Client: How does a binder grip helices where charged side chains lie among aromatic and aliphatic ones? My target is a bacterial endonuclease/exonuclease/phosphatase domain-containing protein, and my binder is a nanobody.

Target: MLCWNVAKLTLNASYKKFTDLLIEEFDFDILLLQEVKKSLSHELELHDYSYILSPNIETKKHIFGVLSAFRASCESEISLLTKKQELKYTTHKISLITHHKLSNGKTLLVVNLHAINFVHNRDFKYELEYIYLAIKSHKEAMIVAGDFNTWNLKRVHYLQEFADSLSLKRVGFSDESNIKKIFANSLDYIFYRDLNLIYSEVIESKKISDHNPIIAKFGY

Starting design: QVQLVEYGGGSVQAGGYLRLSCVASGSTDGILLMGWYRQAPGKERELVASIGVFGSTNYADSVKGRFTISRDNAKNTVYLQMNSLKPEDTAVYYCAATDYQDLDENYWGQGTQVTVSS

A model of the two together, with the target as the first chain:
């Protein structure tokens, strides 16, 4: 899977070229994108991915929000999405929640989250409380990933409490210095449960976005 | 359906303290916010304090530093510790709960009278 804040550059030629190369190299089953910009009149061209966009802002010509994309078909037994999936989704201002049927017959719940820059830490905590209540009843495999905008230690602590309440593990990266940080706090995270982490990596975007992509591969 | 029952109202002299409690029953698994509103005679109902499932708090400016809200999720109970009470705090206090699926509506208790005499 890929998690990336694309800084509204989805219509940019350099973004498209970089993203095409990245998809060719890693063959992602799931893309979780934040700060996506899409034309109202045209679909995004995402190879053979199907996608859902949760709008935050709409202008006369564009939609902005979070985008979750997944393969229209899957040929891999290790793939999280092996066949046409049954999509159930819920949107909130900062999150998109999707359900994916795995080849083992179990359901994976995936959260794509873009936390806005709240003025008060209590509002950040409130949004995590909302998401917790929306997903706590799911007992099988779970991925919660995105840009959490955790620019201070209090928000990092709230995020850890949220993860602990759901028995989520944090994906570790060998080069965490390349994850976007504010005041030495990472903004982008991948959390998971009831999956086996195979590998993870931070990819340098070569200044295409102010965030670097983060990737993980899971088995089940 | 959620039912709310308030406890701990009464009369106290200015500078005194009271502790309110509210117990929620019924379909409580989706309750995001619990809290307290108050209504003085001739005034509109106003938020006093609210608390989320992990302890996110919100206080009216008029009660900050004097009132403390807390929540026990295992007992589905919310508490309001009211210290340094003023005559202006005299009102009917209503317990409220908000379900995460319907943020525009509250469940309400029947209310408990708090009277602060000078």
């Amino acid at each position: 899977m890929l998690c990336w804040n694309v800084a509204k550059l989805t219509l940019n030629a350099s973004y498209k070229k970089f993203t095409d190369l990245l998809i060719e190299e890693f063959d992602f089953d799931i893309l979780l994108l934040q700060e996506v910009k899409k034309s109202l009149s045209h679909e995004l061209e995402l190879h053979d991915y199907s996608y859902i966009l949760s709008p935050n802002i709409e202008t006369k010509k564009h939609i902005f929000g979070v985008l979750s994309a997944f393969r229209a078909s899957c040929e891999s037994e290790i793939s999280l999405l092996t066949k046409k999936q049954e999509l159930k989704y819920t949107t909130h201002k900062i999150s998109l929640i999707t359900h994916h049927k795995l080849s083992n017959g179990k359901t994976l719940l995936v959260v794509n989250l873009h936390a806005i820059n709240f003025v008060h830490n209590r509002d950040f905590k409130y949004e995590l409380e909302y998401i917790y209540l929306a997903i706590k009843s799911h007992k099988e495999a779970m991925i919660v990933a995105g840009d959490f905008n955790t620019w201070n230690l209090k928000r990092v602590h709230y995020l850890q409490e949220f993860a602990d309440s759901l028995s989520l593990k944090r994906v570790g990266f060998s080069d965490e210095s390349n994850i976007k940080k504010i005041f030495a706090n990472s903004l982008d995270y991948i959390f998971y449960r009831d999956l086996n982490l195979i590998y993870s990596e931070v990819i340098e975007s070569k200044k295409i976005s102010d965030h670097n992509p983060i990737i993980a591969k899971f088995g089940y | 359906q959620v039912q709310l029952v308030e406890y701990g109202g009464g009369s106290v002299q200015a500078g005194g303290y009271l502790r309110l409690s509210c117990v929620a029953s019924g379909s409580t698994d989706g309750i995001l916010l619990m809290g307290w509103y108050r209504q003085a005679p001739g005034k509109e109902r106003e938020l006093v304090a609210s608390i989320g499932v992990f302890g996110s708090t919100n206080y009216a400016d008029s009660v900050k530093g004097r009132f403390t809200i807390s929540r026990d999720n295992a007992k589905n109970t919310v508490y309001l510790q009211m210290n340094s009470l003023k005559p202006e705090d005299t009102a009917v206090y209503y317990c409220a709960a908000t379900d995460y699926q319907d943020l525009d509506e509250n469940y309400w208790g029947q209310g408990t009278q708090v009277t602060v005499s000078s």

Consultant: It has to cover nonpolar surface without stranding charges. No binder here has been made or assayed, so structures and outcomes are all predictions. Numbering runs sequentially along each chain. Replaced residues are the binder's, and the residues they touch are the target's.

Client: The first round takes valine 53 to isoleucine and phenylalanine 54 to asparagine, in CDR2. Both touch Glu129; Val53 also meets Leu133, and Phe54 meets Lys125, Tyr132 and Ser165. Where does the variant stand?

Consultant: Far behind the start in predicted binding, with no reliable pose. Losing the ring may cost nonpolar packing, but the replacements cannot be judged separately.

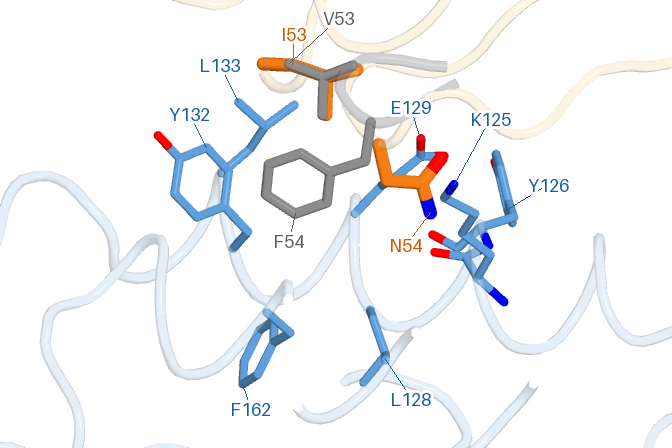
Valine 53 to isoleucine and phenylalanine 54 to asparagine, overlaid on the earlier pose near Glu129 and Tyr132, with old side chains gray, new ones orange and target residues blue. Dashes in these pictures mark polar contacts in a single prediction; a bond that most other predictions lack is treated as absent in the text.

Client: Is phenylalanine 54 to threonine, with tyrosine 100 to methionine, harmful or helpful? Tyr100, in CDR3, rests against Tyr130, Leu133 and Ala134.

Consultant: Very harmful, the prediction says, and the complex becomes uncertain. Two aromatic contacts go at once, and either could matter.

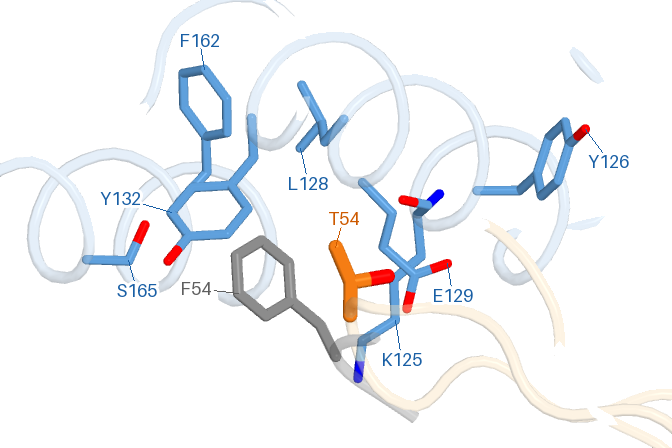
Phenylalanine 54 to threonine, overlaid on the earlier pose near Glu129 and Tyr132.

Client: What happens with leucine 33 to aspartate? This CDR1 leucine lies against Tyr126.

Consultant: Predicted binding improves, making this the working design. Asp33 keeps Tyr126 and forms a salt bridge with Lys125, which probably outweighs having Glu129 nearby. The pose shifts, bringing the binder's Phe54 onto Leu128 and Glu161.

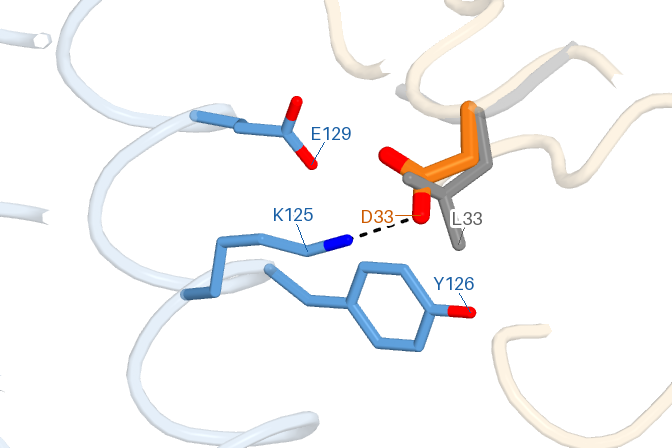
Leucine 33 to aspartate beside Lys125, Tyr126 and Glu129, with the old binder overlaid on the new pose.

Client: Is serine 56 to glycine worth pursuing? Ser56 now touches Tyr158 and hydrogen-bonds to Glu161.

Consultant: Not for binding, which is predicted to be about unchanged. Glycine only grazes Glu161, so that hydrogen bond seems dispensable. Serine stays.

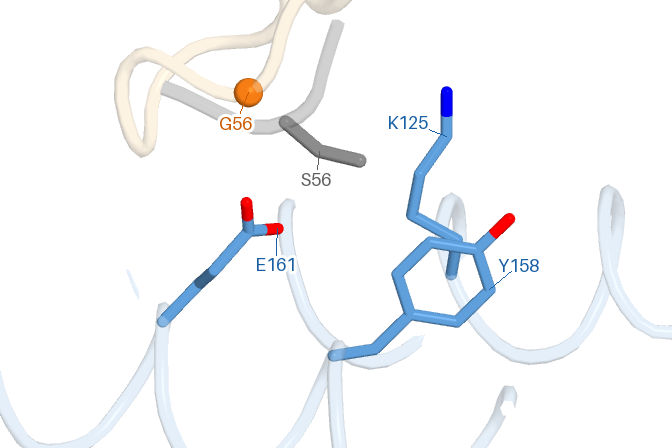
Serine 56 to glycine near Tyr158 and Glu161.

Client: Is phenylalanine 54 to isoleucine worse? The ring now sits among Leu128, Glu129, Tyr132, Glu161 and Phe162.

Consultant: No, they are comparable in the model, and phenylalanine stays. Isoleucine keeps most of those neighbours and adds Ser165 and a backbone hydrogen bond to Glu129. Aliphatic bulk apparently suffices.

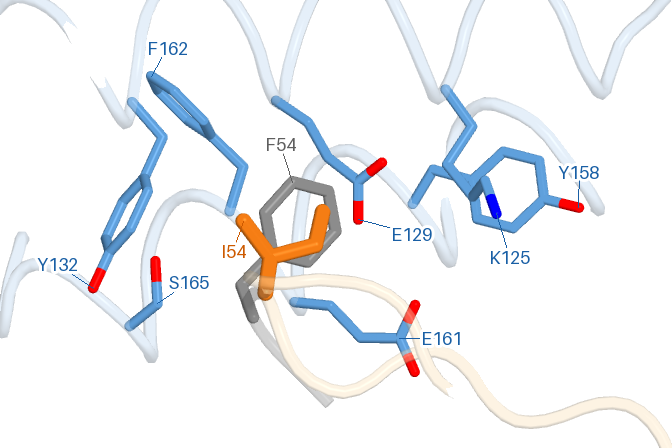
Phenylalanine 54 to isoleucine among Glu129, Tyr132 and Phe162.

Client: Where do glycine 30 to asparagine and threonine 98 to glycine leave us? Gly30 brushes Leu133, and Thr98 leans on Tyr126.

Consultant: Far behind the working design in predicted binding, without a dependable pose. Asparagine might restrict CDR1's backbone, or glycine might leave a gap at Tyr126.

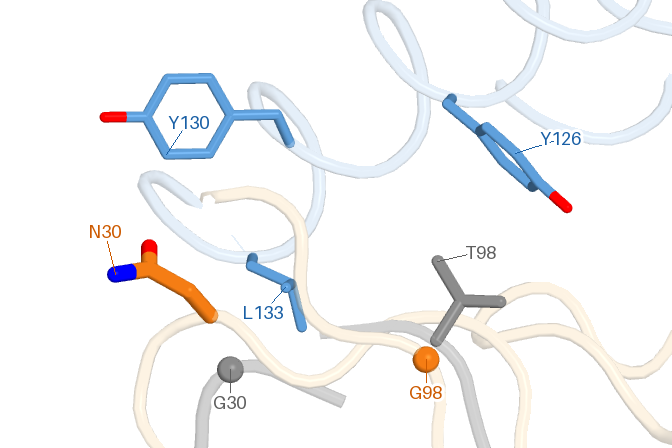
Glycine 30 to asparagine and threonine 98 to glycine near Tyr126 and Leu133.

Client: Does leucine 103 to aspartate help or harm? Leu103, in CDR3, contacts Lys83, Lys84 and Tyr126.

Consultant: It is predicted to harm greatly, and no trustworthy complex emerges. Lysines carry long hydrocarbon stems as well as charge, and a short carboxylate probably covers those and the tyrosine poorly.

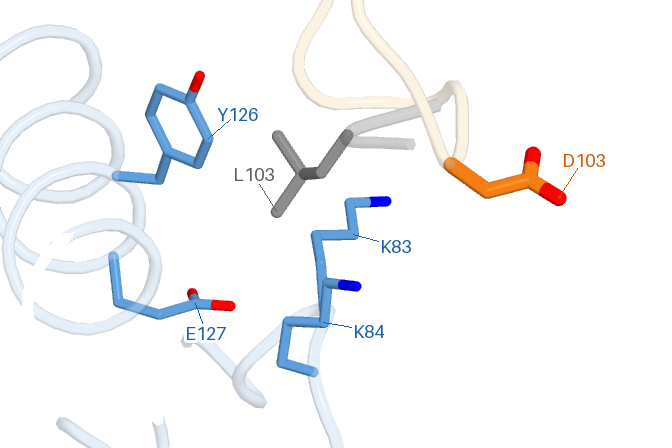
Leucine 103 to aspartate, overlaid on the earlier pose near Lys83, Lys84 and Tyr126.

Client: What follows from valine 53 to tyrosine? Val53 fits against Glu129 and Tyr132, with a backbone hydrogen bond to the glutamate.

Consultant: Predicted binding deteriorates sharply, and the binder's placement becomes unclear. The ring is probably too large so near the helix.

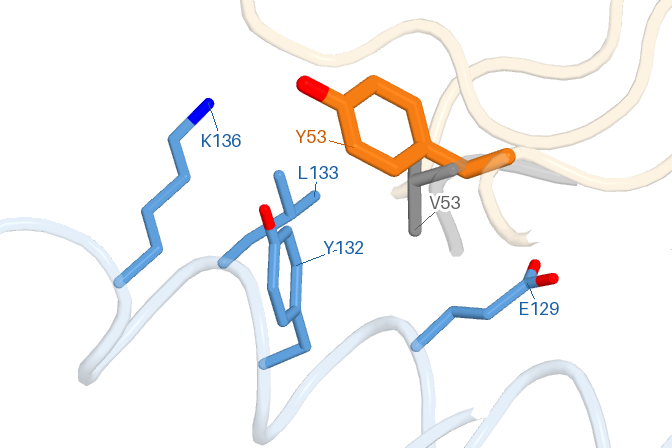
Valine 53 to tyrosine near Glu129 and Tyr132.

Client: Is glycine 52 to tyrosine worth taking up? Gly52 hardly reaches Glu129.

Consultant: Not for binding; the prediction is about level, so glycine stays. Tyrosine finds room against Lys125 and Tyr158, but the binder's Asp33 leaves Tyr126, perhaps cancelling the gain.

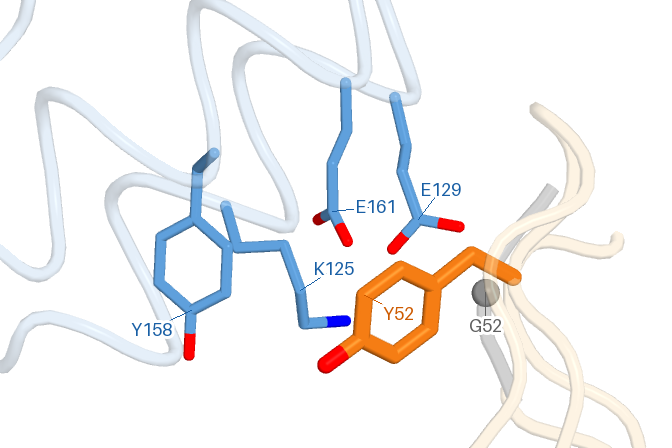
Glycine 52 to tyrosine beside Lys125 and Tyr158.

Client: Is isoleucine 31 to phenylalanine, with glycine 52 to glutamate, worse? Ile31 just skims Leu133.

Consultant: Yes, far worse by prediction. Phe31 still only skims it. Glu52 pairs with Lys125 but lies near Glu129 and Glu161, so repulsion is plausible, though neither replacement is isolated.

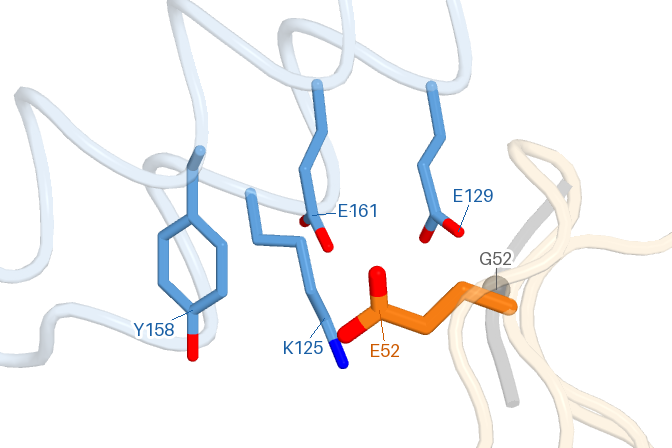
Glycine 52 to glutamate among Lys125, Glu129 and Glu161.

Client: Where does phenylalanine 54 to leucine, with threonine 98 to isoleucine, stand? The old residues lie against the Tyr132 and Phe162 patch and Tyr126, respectively.

Consultant: About level in predicted binding, so neither is adopted. Leu54 keeps the patch apart from Leu128, and Ile98 still meets Tyr126, suggesting a roughly even exchange.

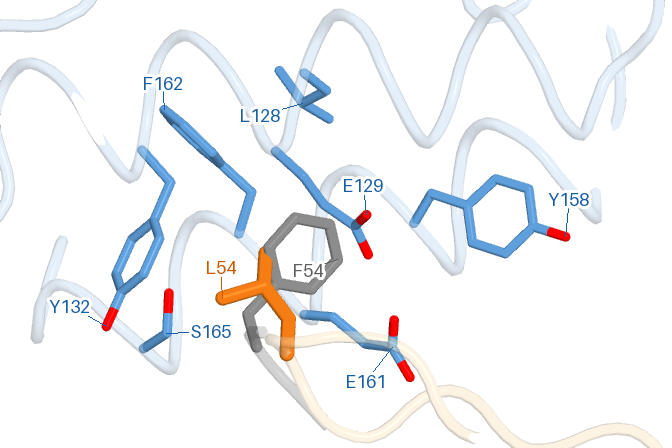
Phenylalanine 54 to leucine near Tyr132 and Phe162.

Client: Is leucine 32 to lysine, with valine 53 to tyrosine, harmful or helpful? Leu32 spans Tyr126, Glu129 and Leu133, while Val53 meets Glu129 and Tyr132.

Consultant: Very harmful in the model, with no settled pose. Tyr53 does that alone, so this says little about lysine.

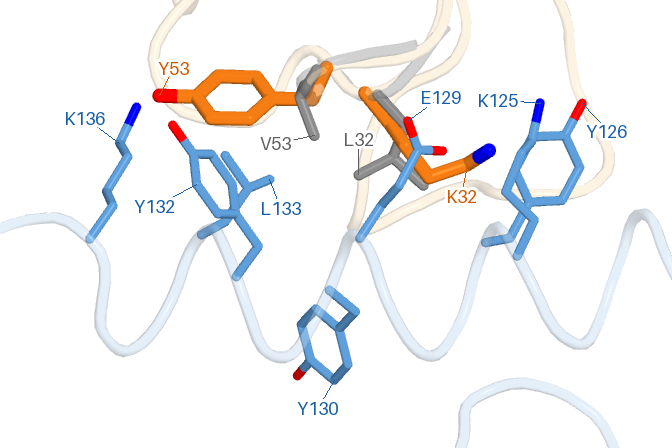
Leucine 32 to lysine and valine 53 to tyrosine, overlaid on the earlier pose near Tyr126, Glu129 and Tyr132.

Client: What happens with leucine 103 to tyrosine, at the contact with Lys83, Lys84 and Tyr126?

Consultant: Predicted binding improves, and this becomes the working design. Tyrosine keeps those contacts, reaches Asp123 and hydrogen-bonds to Glu127, while the binder's Asp104 gains a salt bridge with Arg122. A ring with a polar tip seems to suit this mixed surface.

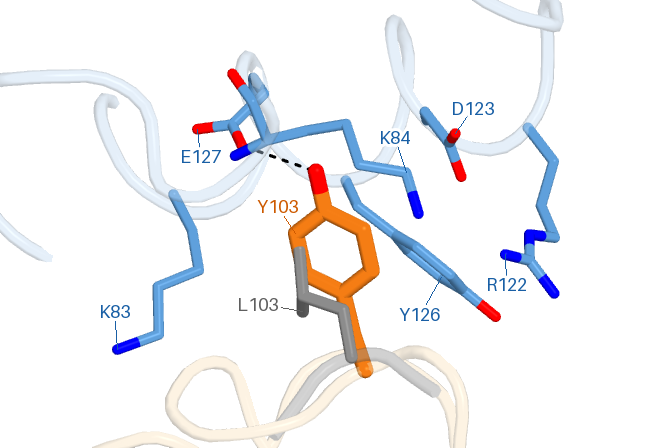
Leucine 103 to tyrosine among Lys83, Lys84, Tyr126 and Glu127.

Client: Is aspartate 29 to phenylalanine worth pursuing? Asp29 makes only glancing contact with Leu133.

Consultant: No, it is predicted to bind far worse. Phe29 gains Tyr130 and the binder's Leu32 loses Glu129, but these contacts hardly explain such a drop.

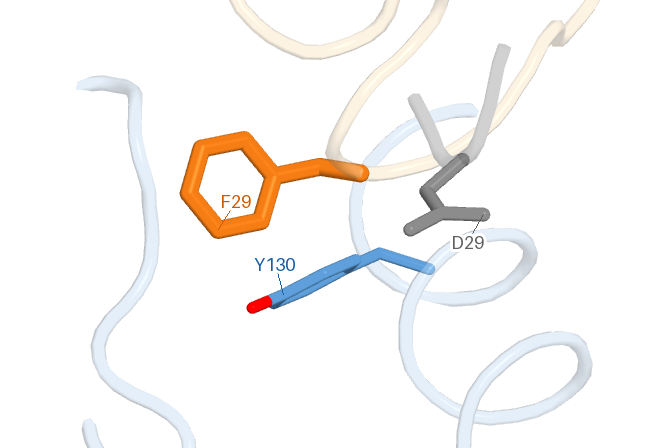
Aspartate 29 to phenylalanine beside Tyr130, with the old binder overlaid on the new pose.

Client: Is phenylalanine 54 to leucine, with tyrosine 100 to valine, worse? Phe54 occupies its usual patch; Tyr100 now touches Tyr130 and hydrogen-bonds to Glu127 and the Lys83 backbone.

Consultant: No, it is predicted to be better, and both replacements enter the working design. Leu54 keeps most of the patch, and Val100 touches only Tyr130. The binder's Asp33 gains a hydrogen bond to Tyr126, and its Tyr103 a backbone one to Arg122. Smaller side chains may let the loops settle, but neither earns separate credit.

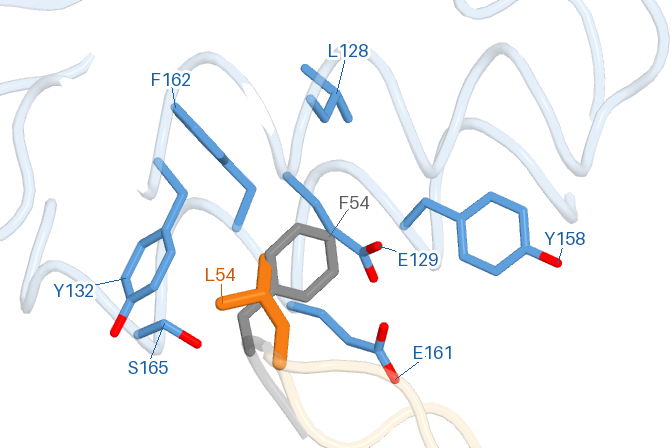
Phenylalanine 54 to leucine among Glu129, Tyr132 and Phe162.

Client: Where does aspartate 33 to tyrosine stand? Asp33 pairs with Lys125 and hydrogen-bonds to Tyr126.

Consultant: Far behind in predicted binding, lacking a credible pose. Tyrosine cannot form that salt bridge and may crowd the helix.

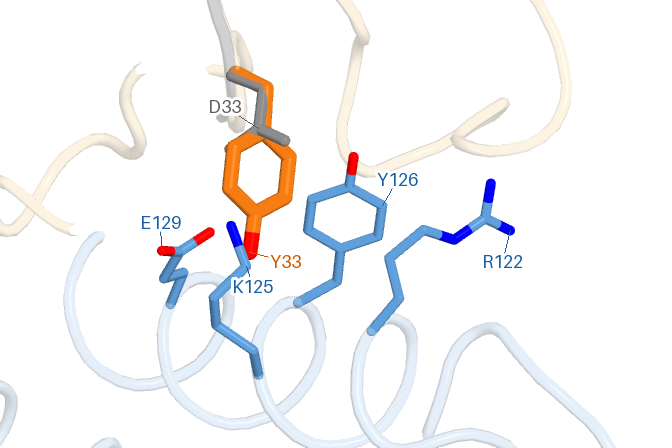
Aspartate 33 to tyrosine, overlaid on the earlier pose near Lys125 and Tyr126.

Client: Does aspartate 29 to glutamate, with aspartate 33 to lysine, help or harm? Asp29 is marginal at Leu133, while Asp33 holds Lys125 and Tyr126.

Consultant: It is predicted to harm badly, leaving the pose unresolved. Lys33 would face Lys125 with like charge, a likely cause, though Glu29 may contribute.

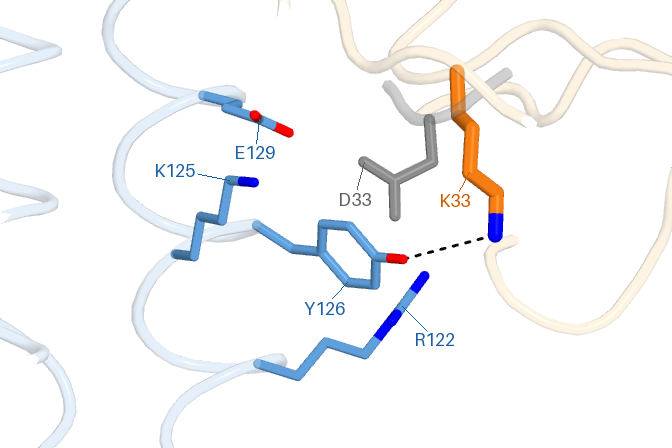
Aspartate 33 to lysine near Lys125 and Tyr126.

Client: Which design is best overall?

Consultant: The one carrying Asp33, Leu54, Val100 and Tyr103. It is predicted to bind far better than the start, with a confidently modelled interface.

Final design: QVQLVEYGGGSVQAGGYLRLSCVASGSTDGILDMGWYRQAPGKERELVASIGVLGSTNYADSVKGRFTISRDNAKNTVYLQMNSLKPEDTAVYYCAATDVQDYDENYWGQGTQVTVSS

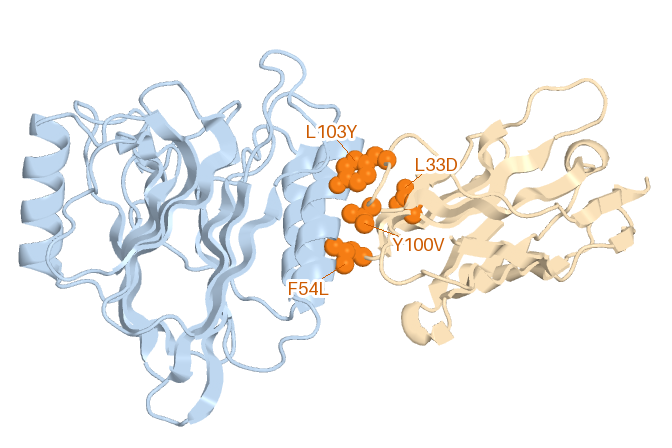
The final complex, with the target pale blue, the binder pale orange and side chains that differ from the start as orange spheres.

Client: So what does this target want?

Consultant: The predictions favor aspartate at binder position 33, facing Lys125, and tyrosine at 103, covering Lys83, Lys84 and Tyr126 while bonding to Glu127. Beside it, the binder's Asp104 pairs with Lys84 and Arg122. They also favor a compact residue at 53 and nonpolar bulk at 54, against Tyr132 and Phe162. The binder's Leu32 and Thr98 cover Tyr126, and valine at 100 suffices against Tyr130.

They argue against tyrosine at 33 or 53, phenylalanine at 29 and aspartate at 103. Lysine at 33, glutamate at 52 and small polar residues at 54 are suspect, though seen only in paired replacements. An opposite charge nearby seems useful only when the surrounding packing and charges also suit it.